The target is a UBN2_2 domain-containing protein from Mesangiospermae, possibly a single domain of it.

Target sequence: MTSAAPAANSNDLNKPFRFGGQNFKRWASKVLFYLKLMKVVWILTAKNPKKVDTKNMSEEELAEHEKYTAKWENDEEDCRNYLLNCLSDELYDYYSHTYNSAKRMWKALQQKYDTEEAGKKKYACSRFFNYKMSENVSVVAQTHDLQMIVHEIISEGIKVDEQMQVAAIIDKLPNSWKEFQKGLRRKQSELSIVNLMARLQIEEEARK

Starting nanobody, numbered sequentially along the chain: EVQLVESGGGLVQAGGSLRLSCVASGIDYGLPFMAWYRQPPGNERDWVATIQFSSTDYADSVKGRFTVSRDNAKNTLYLQMNSLEPEDTATYYCWDEVRQIWGQGTLVTVSS

Predicted complex (target, then binder):
């Protein structure tokens, strides 16, 4: 039995970070960290030094510009190759053919897939609004499910007021809880999430 | 080893001006891609300004009041801060994007 190669091989694995079109923000975070470790992340925001006007540069400034340009050219090639190797085969083929710079490739990926991540925020909201409690499942357990969906919505940067959460949970109670729901609605503005959960737990236990 | 050292911070009254400097040592091709960040007390570091060669860009909160510039002969990055407001109170850091290094910071306090 031989021990596997340690963390360096884990950090060099090409499998876990290959982007297939899902979870762009998480993938992008990992790729940016990887490019930082490889010391080429600066390429993604750098202006192309070959497009800088050199006509009025002093001899010292021109020598400095030439050294910077040489570093840029090496790091650009590396950054582009590293980025391409973080793509699925289908995306590799498209992006390698379509974009000849790491910066343009990165901006194109962000433009296409970061907007698709915004669409996923709306999916979490839709799951919340359309959630219907089942008669066959614990109300306390289903309320926990709703709170987890709210957490997803909040993690995407949408504020969900506590009273809105209380109102939504009360409104979604199953038909068998109709009289209890009426009672909760009379006190709705006085309830916190904690108080509501406690009342739901007591009522559910009483119904056993 | 490359080092960045900021200076020029201090106490100034609202409406006043300061010029920050960031001097680099141990470098071989100048400071072609630099930025200023600031960290207000108890808050995260916020981007202030970027300079790449002669091209500059600014955060909306400082546009028209702050000017970033460079003196390649002195390996020095500058931030001219005019019309200072109490909200500009922070520790200011220079950042070398290519080398991925921070300076030590210089404190600016703007009193009302």
């Amino acid at each position: 039995m031989t021990s596997a190669a340690p963390a360096a091989n884990s950090n060099d694995l090409n499998k876990p970070f290959r982007f297939g079109g899902q979870n762009f923000k998480r993938w992008a975070s990992k790729v940016l960290f990887y490019l930082k470790l490889m010391k080429v992340v600066w390429i993604l925001t750098a202006k192309n030094p070959k497009k800088v006007d050199t006509k009025n540069m002093s001899e010292e400034e021109l020598a400095e510009h030439e050294k910077y340009t040489a570093k840029w050219e090496n790091d650009e090639e590396d950054c582009r190759n590293y980025l391409l190797n973080c793509l699925s085969d289908e995306l590799y083929d498209y992006y390698s053919h379509t974009y000849n710079s790491a910066k343009r490739m990165w901006k194109a990926l962000q433009q296409k897939y970061d907007t698709e991540e915004a669409g996923k925020k709306k999916y979490a909201c839709s799951r919340f609004f359309n959630y219907k409690m089942s008669e066959n499942v614990s109300v306390v357990a289903q309320t926990h499910d709703l709170q987890m969906i709210v957490h997803e919505i909040i993690s995407e940067g949408i504020k969900v007021d506590e009273q809105m959460q209380v109102a939504a949970i009360i409104d979604k109670l199953p038909n068998s809880w109709k009289e209890f729901q009426k009672g909760l609605r009379r006190k709705q503005s006085e309830l916190s999430i904690v108080n509501l959960m406690a009342r739901l737990q007591i009522e559910e236990e009483a119904r056993k | 080893e490359v080092q960045l050292v900021e200076s020029g911070g201090g106490l100034v009254q609202a409406g006043g001006s300061l010029r920050l400097s960031c001097v680099a040592s141990g470098i071989d091709y100048g400071l072609p891609f630099m930025a200023w960040y600031r960290q207000p007390p108890g808050n995260e570091r916020d981007w202030v300004a970027t300079i790449q060669f002669s091209s500059t860009d600014y955060a909306d909160s400082v546009k028209g009041r702050f000017t970033v510039s460079r003196d390649n002969a002195k390996n020095t990055l500058y931030l001219q801060m005019n019309s200072l407001e109490p909200e500009d109170t922070a520790t200011y850091y220079c950042w070398d994007e290519v080398r991925q290094i921070w300076g030590q910071g210089t404190l600016v306090t703007v009193s009302s």

All structures and binding effects described here come from computation, not measurement.

The first variant carries P32K in the binder's CDR1, where proline packs against target Y68. It is predicted to be a much weaker hit than its parent, the starting design. No reliable binding pose emerges, possibly because a long, flexible lysine cannot replace a compact ring that also restrains the loop.

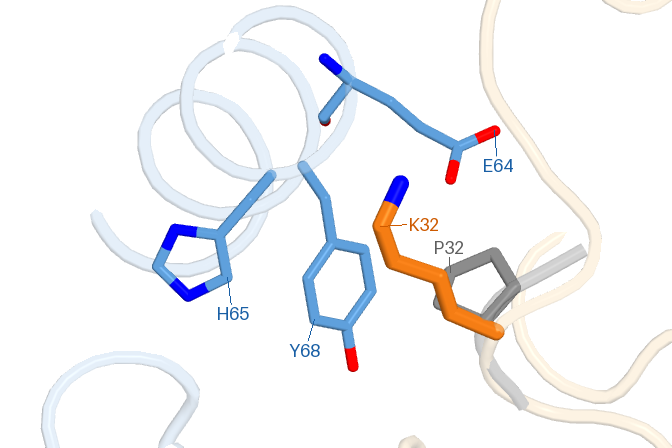
P32K laid onto the parent's pose near target E64, H65 and Y68, with the old side chain gray, the new one orange and target residues blue. Throughout, dashed lines are the polar contacts of just the one model drawn; the text goes by what most predictions agree on, which may be fewer bonds.

Y29R replaces a CDR1 tyrosine that lies against E64, K67, Y68 and K71 on a target helix. Computed affinity decreases sharply relative to the parent, and the binder cannot be placed with confidence. The edit removes an aromatic packing surface and puts positive charge near the target's lysines, either of which could be costly.

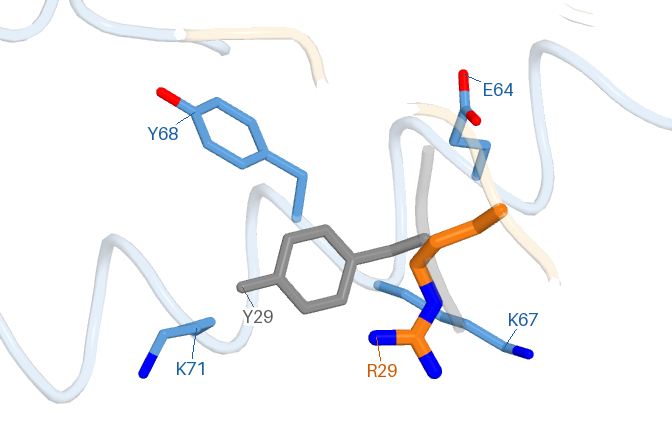
Y29R on the parent's pose, with target E64, K67, Y68 and K71.

In CDR2, F53I alters a phenylalanine that contacts target P49, V52, H65 and Y68. Carrying this edit, the nanobody is expected to be a far weaker binder than the parent. The model leaves its position uncertain. Isoleucine is still hydrophobic, which suggests that the site also needs the reach and flat face of the ring.

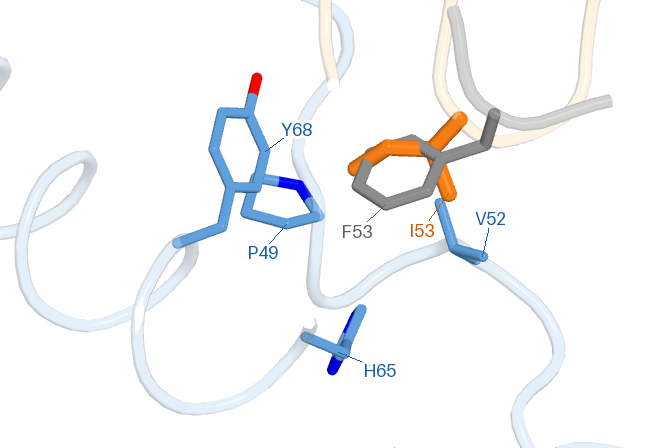
F53I overlaid on the parent complex beside target P49, V52, H65 and Y68.

E97R reverses the charge of a CDR3 glutamate that rests on target W42. Where this edit is made, modelled affinity drops steeply. No dependable complex is obtained, so the cause is unclear, although a negative or short polar side chain may suit this position better.

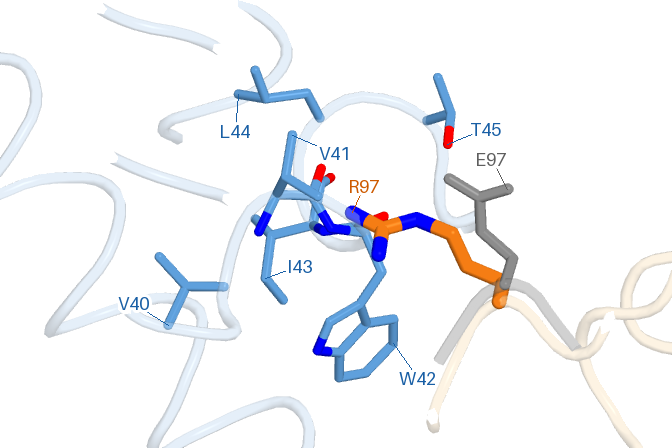
E97R on the parent's pose, alongside target residues V40 to T45.

G30A adds a methyl group to a CDR1 glycine that only grazes target E64. The predicted verdict for binding is severe impairment, with no well-defined pose. So slight a contact does not explain the loss; the loop may need a backbone conformation that glycine adopts more easily.

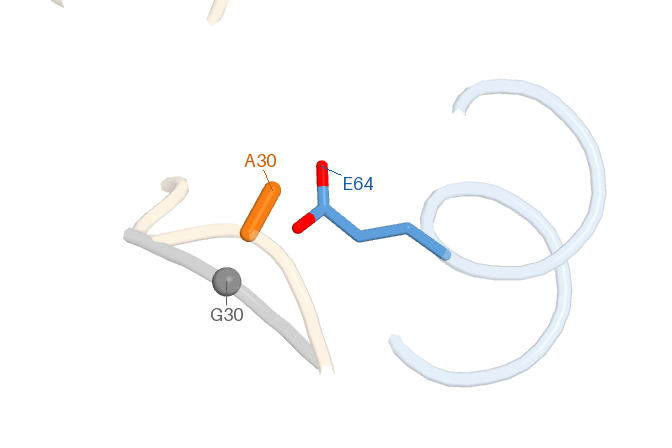
G30A laid onto the parent's pose near target E64.

F33Y adds a hydroxyl to the CDR1 ring that packs on target T45 and A46. This binder is a stronger predicted hit than the parent. Y33 keeps that packing and forms a hydrogen bond to T45. The gain probably comes from supplying a polar partner for the threonine without giving up the ring, and the F33Y variant becomes the parent.

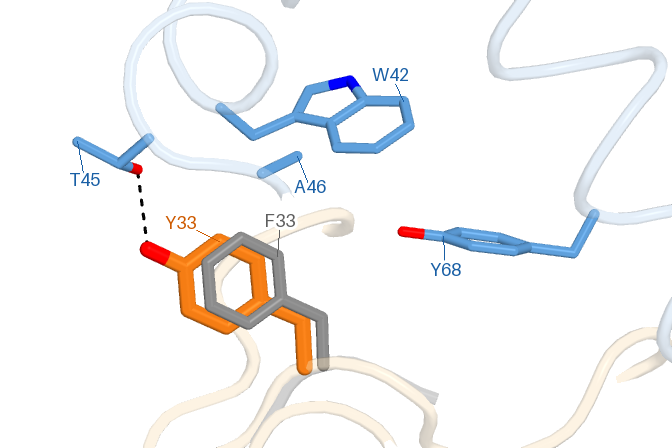
F33Y with target W42, T45, A46 and Y68.

The next variant, P32M, substitutes methionine for the CDR1 proline that sits against target Y68. Its computed affinity is greatly decreased relative to the parent. The binder adopts a different pose, in which M32 contacts target M57, E61 and E64. As with lysine, a flexible chain seems a poor substitute for proline's shape and rigidity, even without a charge.

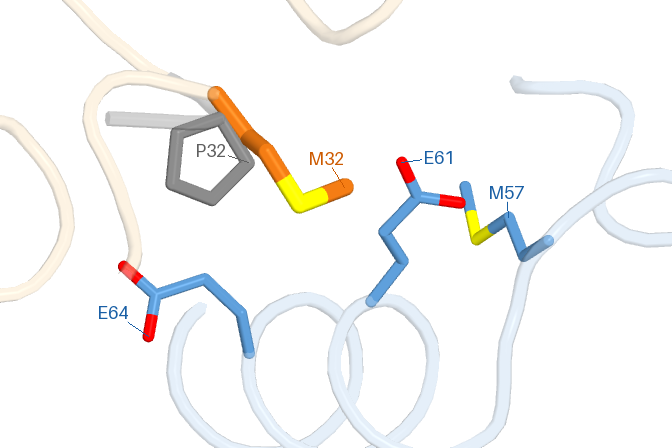
P32M with the parent laid onto the new pose, beside target M57, E61 and E64.

Q100Y changes a CDR3 glutamine that lightly brushes target K36 and V41. With this edit, the nanobody is expected to bind about as well as the parent. Y100 packs on K36, but this apparently peripheral contact brings no clear benefit, and the edit is not carried forward.

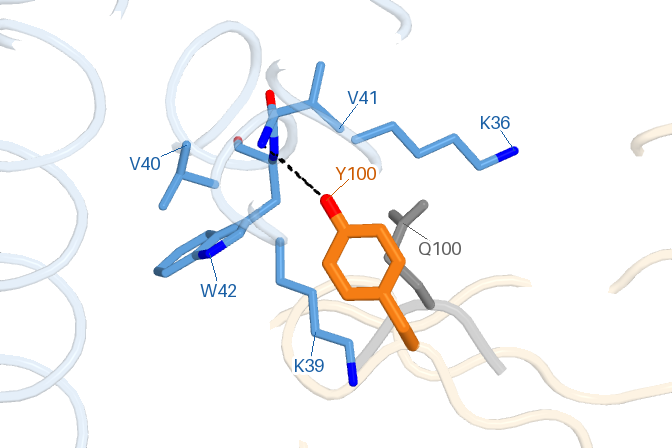
Q100Y with target K36, K39, V40, V41 and W42.

F53V shortens the CDR2 side chain that, in the current parent, touches target K47 as well as P49, V52, H65 and Y68. Modelled affinity falls a long way, and no convincing pose is found. Like isoleucine, valine is branched near the backbone and probably cannot span the patch that phenylalanine covers.

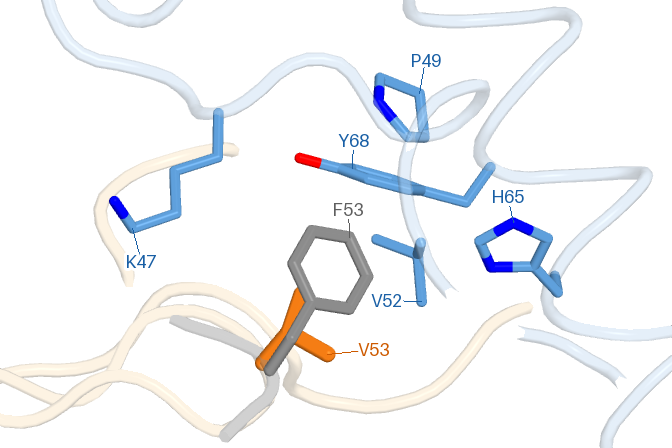
F53V overlaid on the parent complex, with target K47, P49, V52, H65 and Y68.

R99N replaces a CDR3 arginine that has no persistent contact with the target. If this edit is introduced, the predicted result is improved binding. N99 makes no lasting contact either. Elsewhere, binder Q100 gains packing on target V41, while binder Q52 loses its hydrogen bond to the T45 backbone, S55 its packing on K47, and E97 its packing on W42. These shifts do not readily explain the gain, which may reflect a change in loop shape or less positive charge near a lysine-rich surface. The variant, carrying F33Y and R99N, becomes the parent.

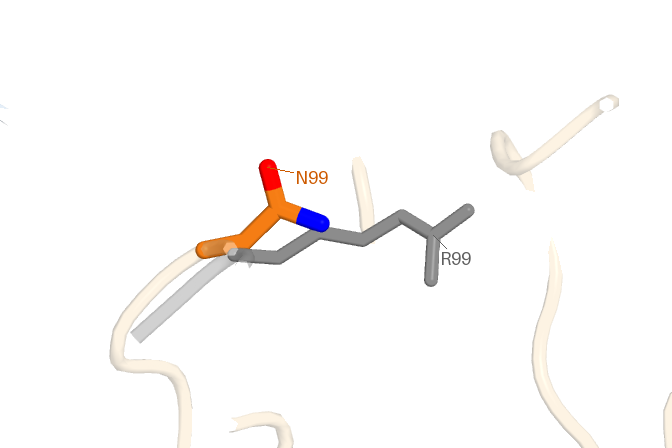
R99N, with no target residue close enough to be drawn.

Q52Y alters a CDR2 glutamine that packs on target A46 and K47 and hydrogen-bonds to the K47 backbone. The variant is predicted to be a far weaker hit than the parent. Y52 packs on K47, V52 and Y68 but lacks the backbone bond. Binder R70 and N72 gain a salt bridge and a hydrogen bond, respectively, to target E64, and binder D28 gains a backbone hydrogen bond with K67. However, binder Y29 loses contact with Y68, and Y33 loses its hydrogen bonds to T45, including its backbone. The ring seems unable to take over glutamine's role and appears to dislodge contacts worth more than those gained.

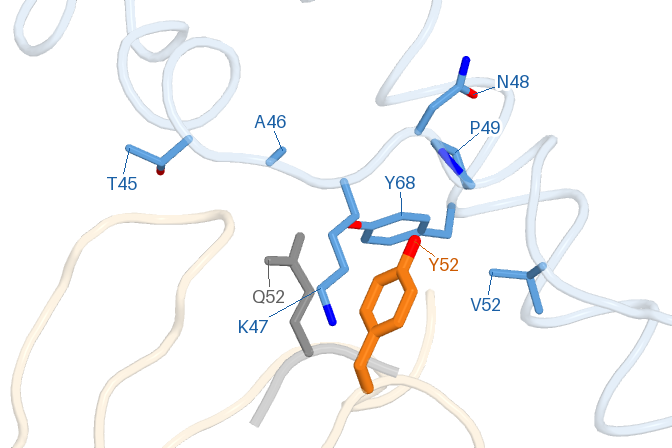
Q52Y with target residues T45 to P49, V52 and Y68.

F53G removes the CDR2 side chain that lies against target K47, P49, V52, H65 and Y68. Computed affinity is much lower than the parent's, and the binder's placement is unresolved. Glycine presumably leaves this patch uncovered and may also loosen the loop.

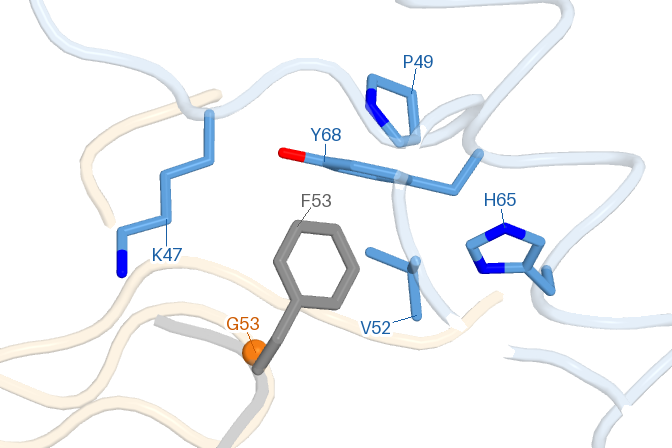
F53G on the parent's pose, with target K47, P49, V52, H65 and Y68.

F53H puts a different aromatic ring in place of the phenylalanine that contacts this same patch. The nanobody is expected to be a much weaker binder than the parent, and the model offers no trustworthy pose. Histidine is smaller and more polar, so the substitutions at this position together suggest a need for a ring that is both large and nonpolar.

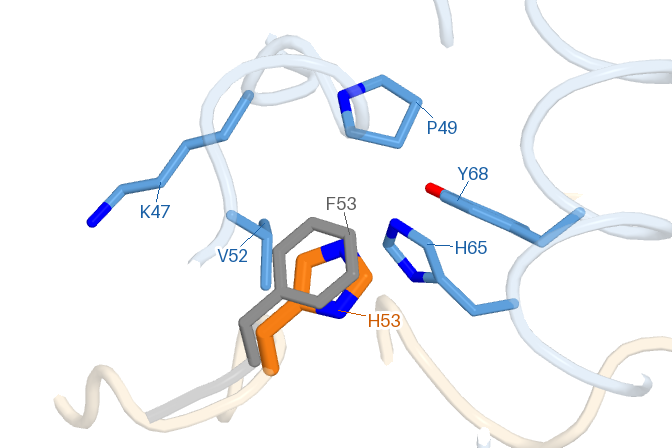
F53H laid onto the parent's pose near target K47, P49, V52, H65 and Y68.

Q52I exchanges the CDR2 glutamine, with its packing on target A46 and K47 and its bond to the K47 backbone, for a hydrophobic residue. Modelled affinity declines steeply, and no clear binding arrangement emerges. An isoleucine side chain cannot hydrogen-bond, which probably matters beside the exposed backbone of a target loop.

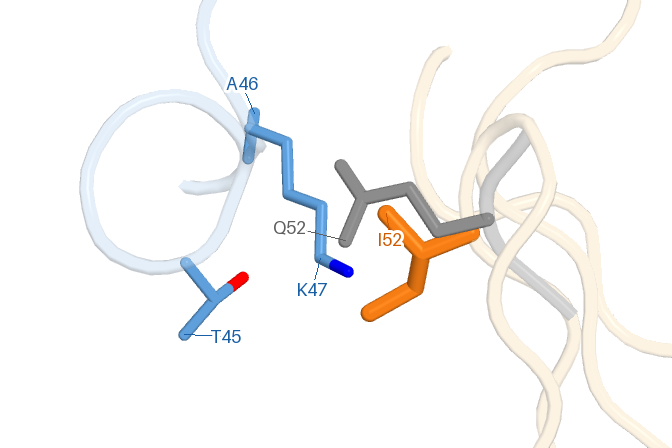
Q52I overlaid on the parent complex, with target T45, A46 and K47.

E97I replaces the CDR3 glutamate, which now only skims target W42 and T45. The predicted effect is a major impairment of binding, with the pose left in doubt. Such faint contacts do not account for this. Since arginine is also unfavorable here, glutamate may contribute through its negative charge or by supporting the shape of CDR3.

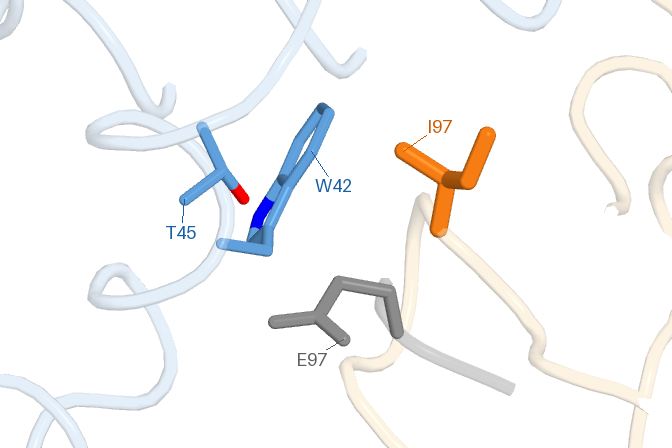
E97I with target W42 and T45.

Q52E swaps amide for carboxylate on the CDR2 side chain that contacts target A46 and K47 and bonds to the K47 backbone. This binder is a much weaker predicted hit than the parent and has no credible pose. Glutamate is nearly the same shape as glutamine but cannot donate a hydrogen bond to a backbone carbonyl. Together with the tyrosine and isoleucine variants, this points to a need for the neutral amide, despite the nearby lysine's charge.

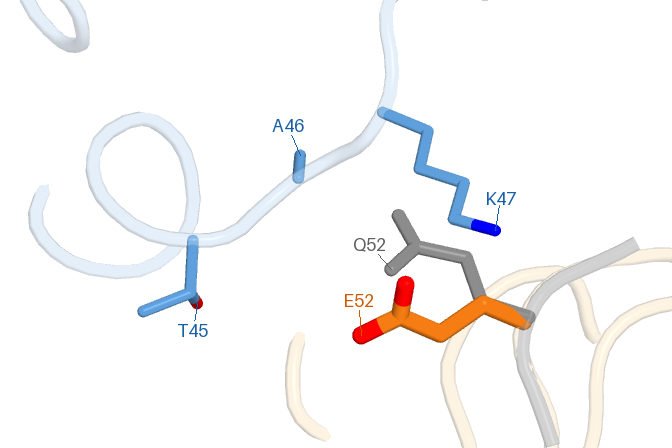
Q52E on the parent's pose, with target T45, A46 and K47.

The best design overall carries F33Y and R99N. It is predicted to bind far better than the starting nanobody, and its interface is modelled with confidence.

Final sequence: EVQLVESGGGLVQAGGSLRLSCVASGIDYGLPYMAWYRQPPGNERDWVATIQFSSTDYADSVKGRFTVSRDNAKNTLYLQMNSLEPEDTATYYCWDEVNQIWGQGTLVTVSS

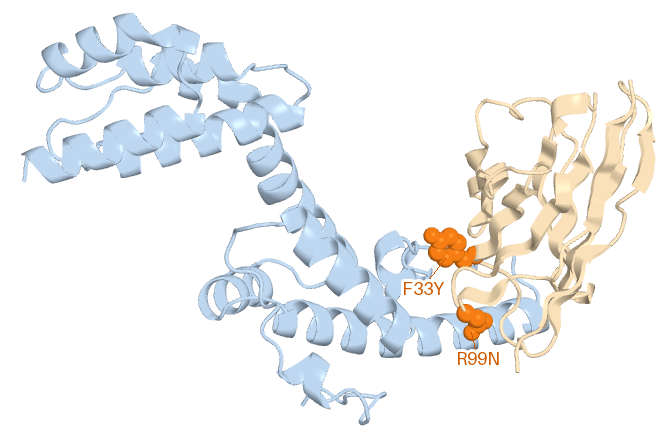
The final complex, with the target pale blue, the binder pale orange and the side chains that differ from the start as orange spheres.

For this target, the predictions favor a binder that covers the helical face around Y68 with rings and meets the loop around K47 with polar groups. Binder F53 supplies a large, nonpolar ring against target K47, P49, V52, H65 and Y68, while binder Y29 lies along K67, Y68 and K71. Binder P32 also packs on Y68 and, with G30, probably shapes CDR1. The preferred polar groups are a tyrosine at binder position 33, hydrogen-bonded to target T45, and a glutamine at 52, bonded to the K47 backbone.

In the final model, binder D28 also forms a salt bridge with target K67, S55 hydrogen-bonds to K47, and V98 packs on W42 and K71, although none of these positions is tested by an edit. In CDR3, the predictions favor keeping glutamate at 97 and prefer asparagine to arginine at 99, while position 100 accepts glutamine or tyrosine. They argue against smaller or more polar residues at 53, replacing the amide at 52, long flexible chains at 32, and added positive charge at 29 or 97. They also caution against treating a lightly contacting residue, such as binder G30 or E97, as free to change.